# Sequence changes in a minibinder designed against SinR

The target was the HTH-type transcriptional regulator SinR.

Target sequence: MANRIKLYRTMLGLSQHELAEKVGVTRATINSIENGKTIPSLKLANDIAVVLGRSINDVFHTLN

Starting minibinder sequence: MKNYSKKELKAIQRLMNPMDKLGDKLYDANKIKDPKKRKGGPIAEALKQLAKILEALKDAPPELREGYRKMKKRLKENPMYRIAFEDLREADQ

Predicted complex (target, then binder):
Amino acid sequence: MANRIKLYRTMLGLSQHELAEKVGVTRATINSIENGKTIPSLKLANDIAVVLGRSINDVFHTLN
Amino acid sequence: MKNYSKKELKAIQRLMNPMDKLGDKLYDANKIKDPKKRKGGPIAEALKQLAKILEALKDAPPELREGYRKMKKRLKENPMYRIAFEDLREADQ
């Protein structure tokens, strides 16, 4: 699962803990999603994209 | 995807891991009550990551430098980091 969460989060200076807090999940969940180990629900994926100021397609660059 | 120069892309890539390590070390340090244990352990490691971040920022696009400035403000105000961030600031002086 390819995504650009770490890229865009880094550009905003956000830690994994801060992103997790903003979207209501654990830091471990954010880390698992960033590394492609967990597929987020559509709602969670959208919430992440909103925090990052990007479209969902831009952040979650998978065909799939 | 934004069109960043090769130099800017390299700076962004150089920031990713140090930013994560800095956040992790500050989060861990903030839970330690004894200031000497904080400063001799995770704050010392956080300083190493901060140095890597500051060097990479020299080549970074303006939005990364602005993101870093906003991060510093948030860490100062965020209870998960505030105590450790003050220790880091003092150590960096």

All structures and outcomes here were computed predictions, and none was measured in an experiment.

## Trial 1: D24T, Y27F and Y81R

Together, D24T, Y27F and Y81R were predicted to impair binding relative to the starting design. Binder D24 had formed a salt bridge with target R27, binder Y27 had rested against target H17, and binder Y81 had hydrogen-bonded to target S15 while lying against target E18. The variant could not be placed reliably, so its contacts were unknown.

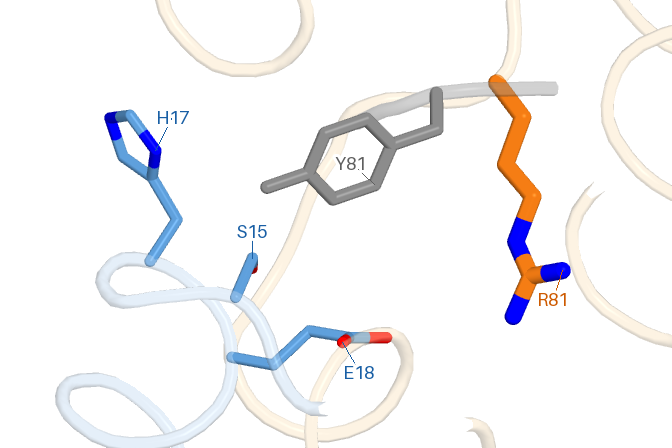
Binder change Y81R is overlaid on the earlier design's pose, with the old side chain in gray, the new one in orange and target S15, H17 and E18 in blue. Here and below, any dashes link polar atoms that lie close in one sampled model; some don't hold up in repeat predictions, and the text doesn't count them.

## Trial 2: M16Q, Y27H and L64M

With M16Q, Y27H and L64M, predicted binding was weaker. Binder M16 had covered target K6, L7 and T10, while binder Y27 and L64 had met target H17 and M11, respectively. Polar glutamine may have suited the patch around target L7 less well than methionine, but no dependable model of the complex emerged to support this.

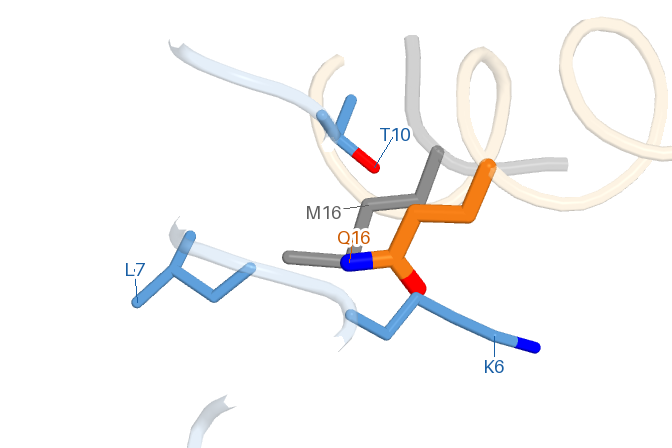
Binder change M16Q is shown with target K6, L7 and T10.

## Trial 3: M1Q, M71T and Y81L

The combination of M1Q, M71T and Y81L was predicted to destabilize the complex. Binder M1 had only grazed target Y8 and D58, whereas binder M71 had lain against target G13. Leucine lacks the hydroxyl that binder Y81 offered to target S15, a possible cost, although the variant's position on the target was uncertain.

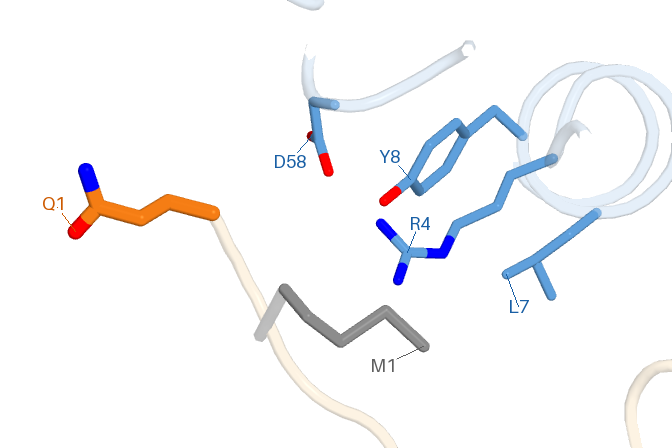
Binder change M1Q is shown with target R4, L7, Y8 and D58.

## Trial 4: E8Q, R74H and F85Y

The variant carrying E8Q, R74H and F85Y was predicted to bind more weakly. Of the replaced binder residues, only R74 had engaged the target steadily, through a salt bridge to E18, a hydrogen bond to the G13 backbone and packing against L14. A shorter, mostly neutral histidine probably could not do the same, but the new contacts were unresolved.

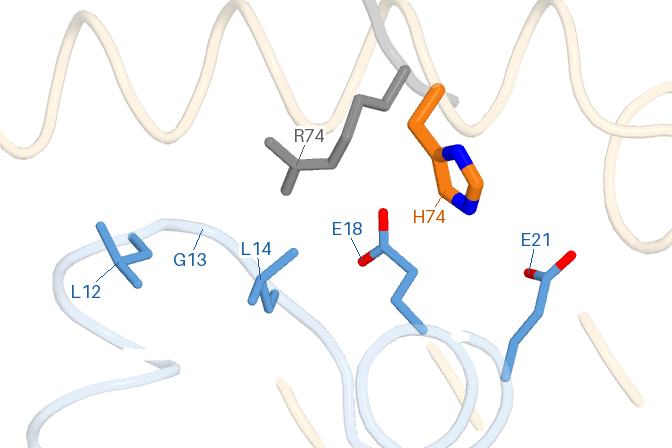
Binder change R74H appears beside target G13, L14 and E18.

## Trial 5: M19I, D24M and M71F

Introducing M19I, D24M and M71F was predicted to impair binding, and the starting sequence remained the working design. Binder M19 and M71 had both touched target G13, and D24M removed the charge that had paired with target R27. Without a reliable binding geometry, the effects of these changes could not be separated.

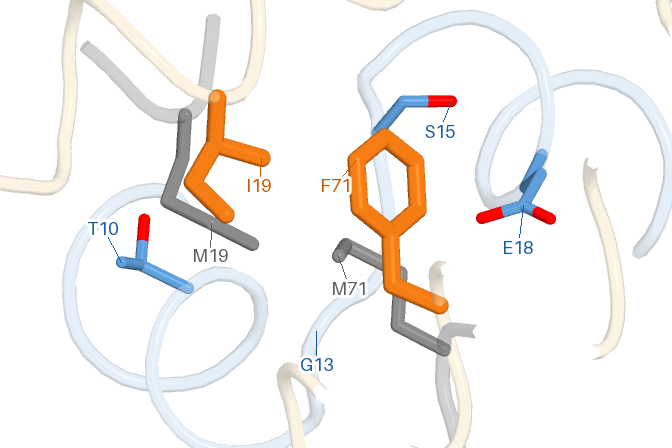
Binder changes M71F and M19I are shown with target T10, G13, S15 and E18.

## Trial 6: G23S, M71F and F85Y

G23S, M71F and F85Y were predicted to improve binding greatly, and all three entered the working design. Binder S23, in helix 1, brushed target S15. Binder F71, in helix 3, covered target G13 as methionine had, and binder Y85 made no lasting contact. Binder M19 and L64 also gained contact with target T10, while binder R74 lost its packing against target L14.

Glycine leaves its backbone exposed, which may have favored a flat aromatic ring opposite target G13. However, M71F and F85Y had each appeared in a variant with weaker predicted binding, and G23S was not tested alone, so the credit belonged to the combination.

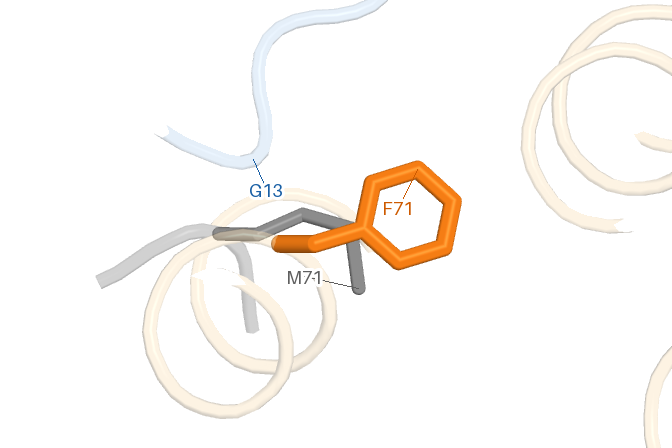
Binder change M71F is shown with target G13.

## Trial 7: L50R and L64M

Predicted binding was stronger with L50R and L64M, and both were carried forward. Binder position 50, in helix 2, had no steady target contact before or after, and binder M64 lay against target T10 and M11 as leucine had.

The differences arose elsewhere. Binder K70 reached target L12, and binder R74 regained target L14, though it lost its hydrogen bond to target G13 and approached the like-charged target K22. Binder I12 and M19 lost their packing against target M11 and G13, respectively. Helix 3 may have settled more favorably, but these mixed shifts gave no clear explanation.

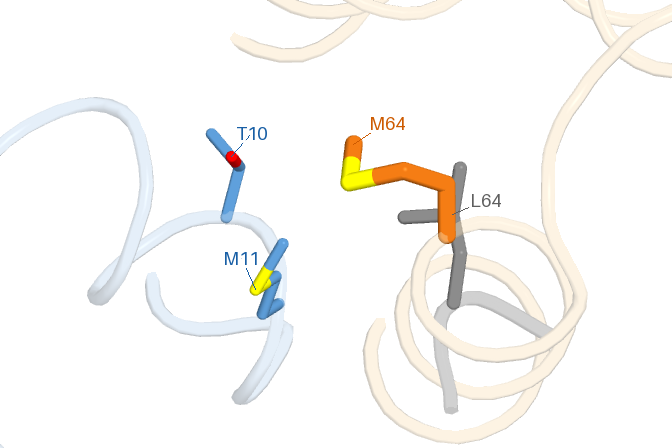
Binder change L64M appears beside target T10 and M11.

## Trial 8: K70M and Y81T

K70M with Y81T was predicted to destabilize the complex substantially. Binder M70 only skimmed target L12, against which lysine had packed, and binder T81 kept none of the tyrosine's contacts with target S15 and E18. In the same binder loop, N78 lost its hydrogen bond to target E18 and M80 left target H17. This suggested that the large tyrosine had helped to seat the whole loop.

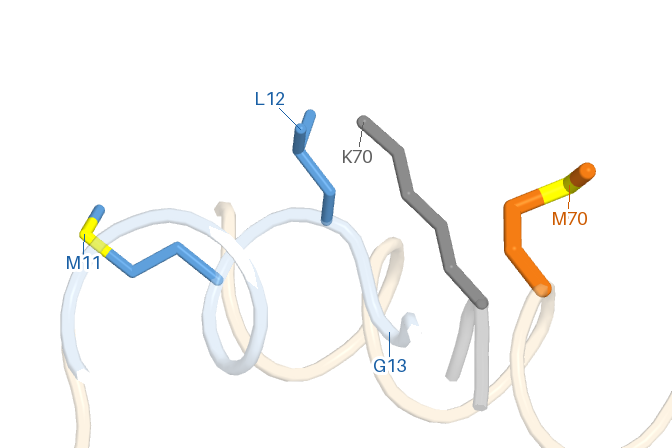
Binder change K70M is shown with target M11, L12 and G13.

## Trial 9: D24E and Y81R

After D24E and Y81R, predicted binding was much weaker. Binder D24 made only marginal contact in the working design, and the longer E24 restored the salt bridge to target R27. Binder R81, however, lay against target H17 instead of engaging target S15 and E18. Binder Y27 lost its own contact with that histidine, and binder D20 lost its salt bridge to target K6. The recovered ion pair apparently did not offset these losses.

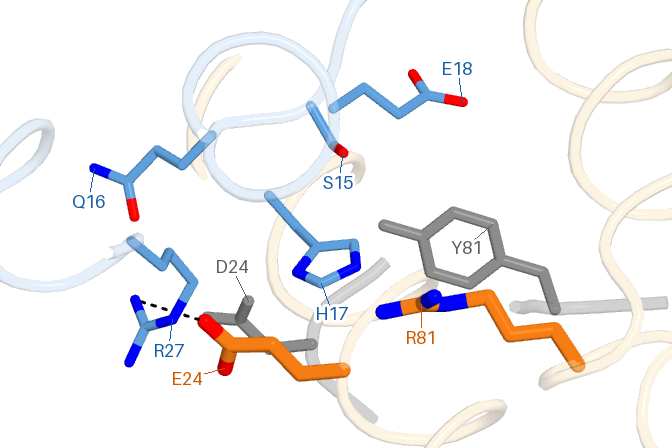
Binder changes Y81R and D24E are shown with target S15, H17, E18 and R27.

## Trial 10: M64L, R74Q and N78A

The design bearing M64L, R74Q and N78A was predicted to bind far more weakly. Binder L64 retained contact with target T10 and M11. Binder Q74 still touched target E18 but no longer target L14, and binder A78 could not form the asparagine's hydrogen bond to target E18. Removing both a positive charge and a hydrogen-bond donor from around that carboxylate was a plausible cause.

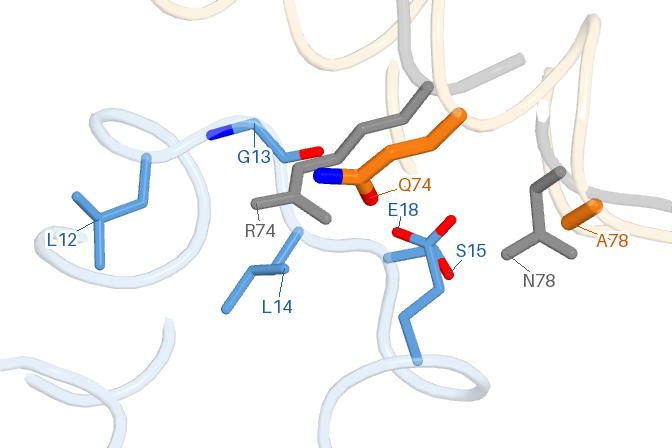
Binder changes R74Q and N78A appear beside target L14, S15 and E18.

## Trial 11: D20E, Y27H and F71Y

D20E, Y27H and F71Y were predicted to impair binding severely. Binder D20 had formed salt bridges with target K6 and R9, whereas binder E20 paired with target R9 and R27 and hydrogen-bonded to the target Q16 backbone. Binder H27 and Y71 kept their predecessors' partners, but binder K70 lost target L12. Aspartate's shorter reach may have suited target K6 and R9 better, although the contacts did not explain so large a decline.

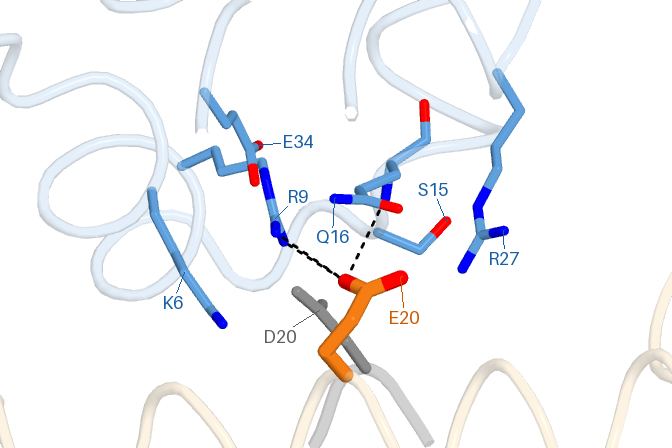
Binder change D20E is shown with target K6, R9, Q16, R27 and E34.

## Trial 12: I12L, D24E and R74E

Predicted binding was far weaker with I12L, D24E and R74E. Binder L12 packed more fully than isoleucine, meeting target L7 and M11, while binder E24 hardly reached target R27. R74E gave up contact with target L14 and placed a negative charge beside target E18, which also lost its hydrogen bond from binder N78. Repulsion between the glutamates was the likeliest explanation.

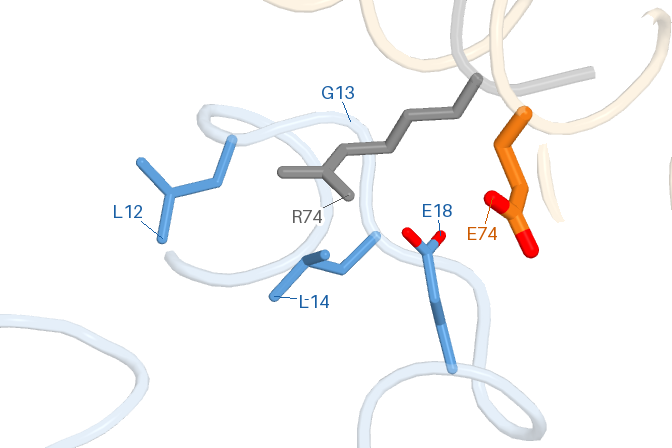
Binder change R74E is shown with target L12, G13, L14 and E18.

## Trial 13: M16Q, N17E and M64L

Combining M16Q, N17E and M64L was predicted to destabilize the complex greatly. Binder Q16 stayed against target K6 and T10 but lost the methionine's hydrophobic contact with target L7. Binder E17 formed no salt bridge to replace the asparagine's hydrogen bond to target K6, despite its complementary charge. Binder L64 kept the same partners as methionine, so a loosened helix 1 seemed the more likely cause.

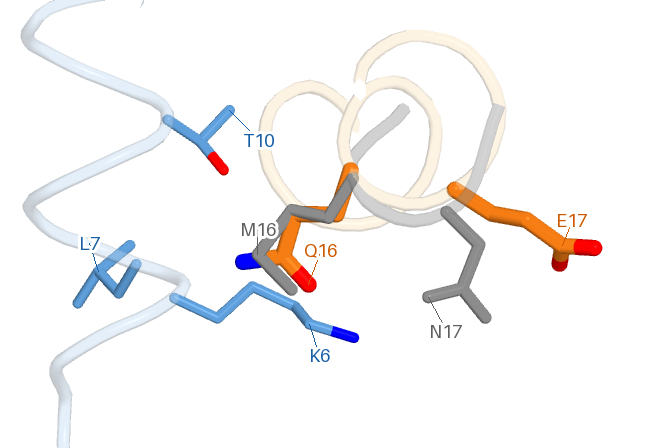
Binder changes M16Q and N17E appear beside target K6, L7 and T10.

## Trial 14: S23P, G67R and R74Y

The variant with S23P, G67R and R74Y was predicted to bind much more weakly. Binder S23 had lightly touched target S15, binder G67 had sat close to target T10, M11 and G13, and binder R74 had lain along target L14 and E18. No trustworthy arrangement was found for the variant. Proline could have disrupted helix 1, arginine could have crowded the interface, and tyrosine removed a positive charge near target E18.

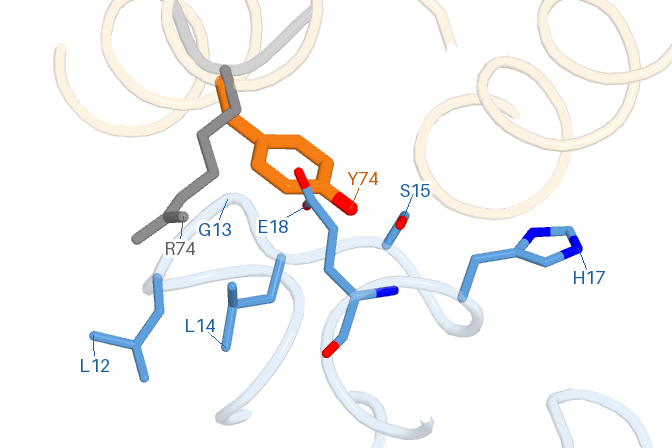
Binder change R74Y is overlaid on the earlier design's pose, with target G13, L14, S15 and E18.

## Trial 15: I12Y and G67L

I12Y and G67L were predicted to impair binding greatly. Both replaced glancing contacts with fuller ones: binder Y12 met target M11, and binder L67 met target T10, M11 and L12. Meanwhile, binder M1 lost target R4 and L7, and binder E63 lost target M11. The added bulk may have displaced neighboring residues in a region that already fitted closely.

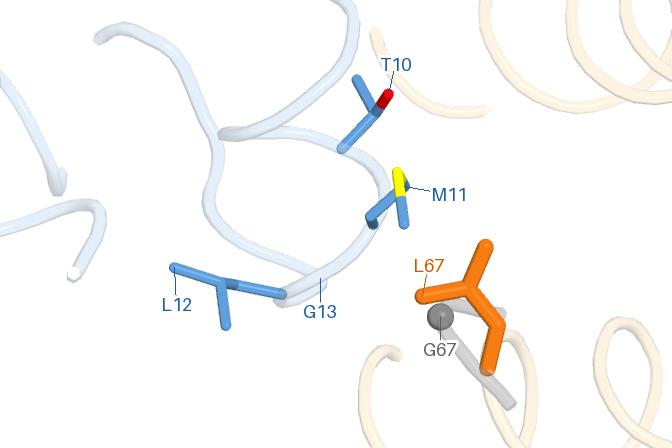
Binder change G67L is shown with target T10, M11, L12 and G13.

## Trial 16: M19K and K48L

With M19K and K48L, predicted binding was much weaker. Binder M19 had rested against target T10, while binder K48, in helix 2, had no persistent target partner. A charge at binder position 19 may have been poorly tolerated in the packed interface, but the variant's placement was too uncertain to tell.

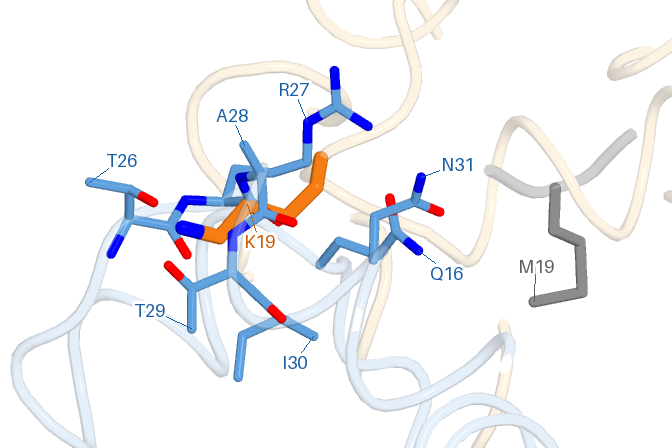
Binder change M19K is shown with target Q16 and T26 through N31.

## Trial 17: R14K, P18A and Q49A

R14K, P18A and Q49A were predicted to stabilize the complex and joined the working design. None of these binder positions contacted the target steadily before or after, and the only difference at the interface was that binder M1 left target L7. The contacts therefore did not explain the gain. Alanine favors helices, especially compared with proline, so a better-formed binder fold was one possibility.

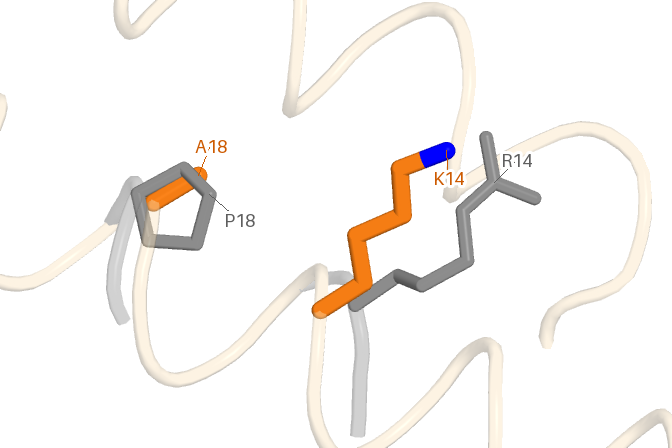
Binder changes R14K and P18A are shown, with no target residue near enough to be drawn.

## The final design and what the predictions favored

The best design came from trial 17 and was predicted to bind far more tightly than the starting design, with a confidently modelled interface. It carried R14K, P18A, G23S, Q49A, L50R, L64M, M71F and F85Y.

Final sequence: MKNYSKKELKAIQKLMNAMDKLSDKLYDANKIKDPKKRKGGPIAEALKARAKILEALKDAPPEMREGYRKFKKRLKENPMYRIAYEDLREADQ

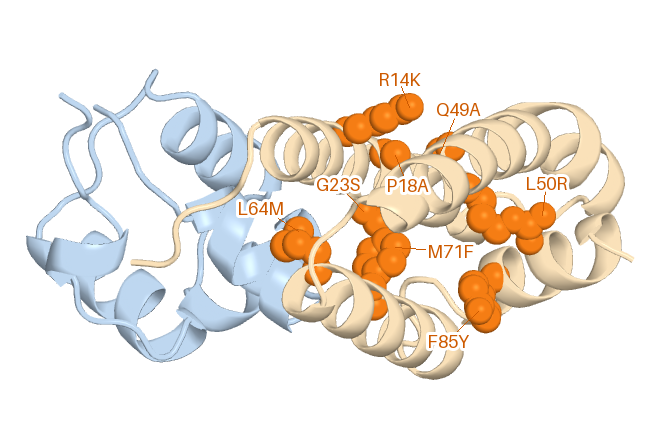
The whole final complex is shown with the target in pale blue, the binder in pale orange and the side chains that differ from the start as orange spheres.

The predictions favored largely nonpolar packing along the target stretch from K6 to G13. Binder M16 covered target K6, L7 and T10, binder M64 met target M11, and binder F71 lay over target G13. Binder E63 and K70 added packing against target M11 and L12, respectively.

Polar contacts flanked this patch. On one side, the favored binder residues were a short acid, D20, for target K6 and R9, and a neutral amide, N17, for target K6. On the other, target E18 was best served by the binder's long, positive R74, hydrogen-bonding N78 and aromatic Y81, which also hydrogen-bonded to target S15. Binder Y27 and M80 supplied aromatic and nonpolar surface for target H17.

Because every trial combined changes, preferences at single positions remained inferences. The predictions disfavored variants that replaced binder R74 or Y81, put polar or charged residues at binder positions 16 or 19, lengthened binder D20, or added bulk at binder G67 and I12. New salt bridges or extra packing did not compensate when established contacts were lost. Overall, the predictions favored keeping the polar anchors, adjusting the nonpolar contacts modestly and using helix-friendly residues away from the interface.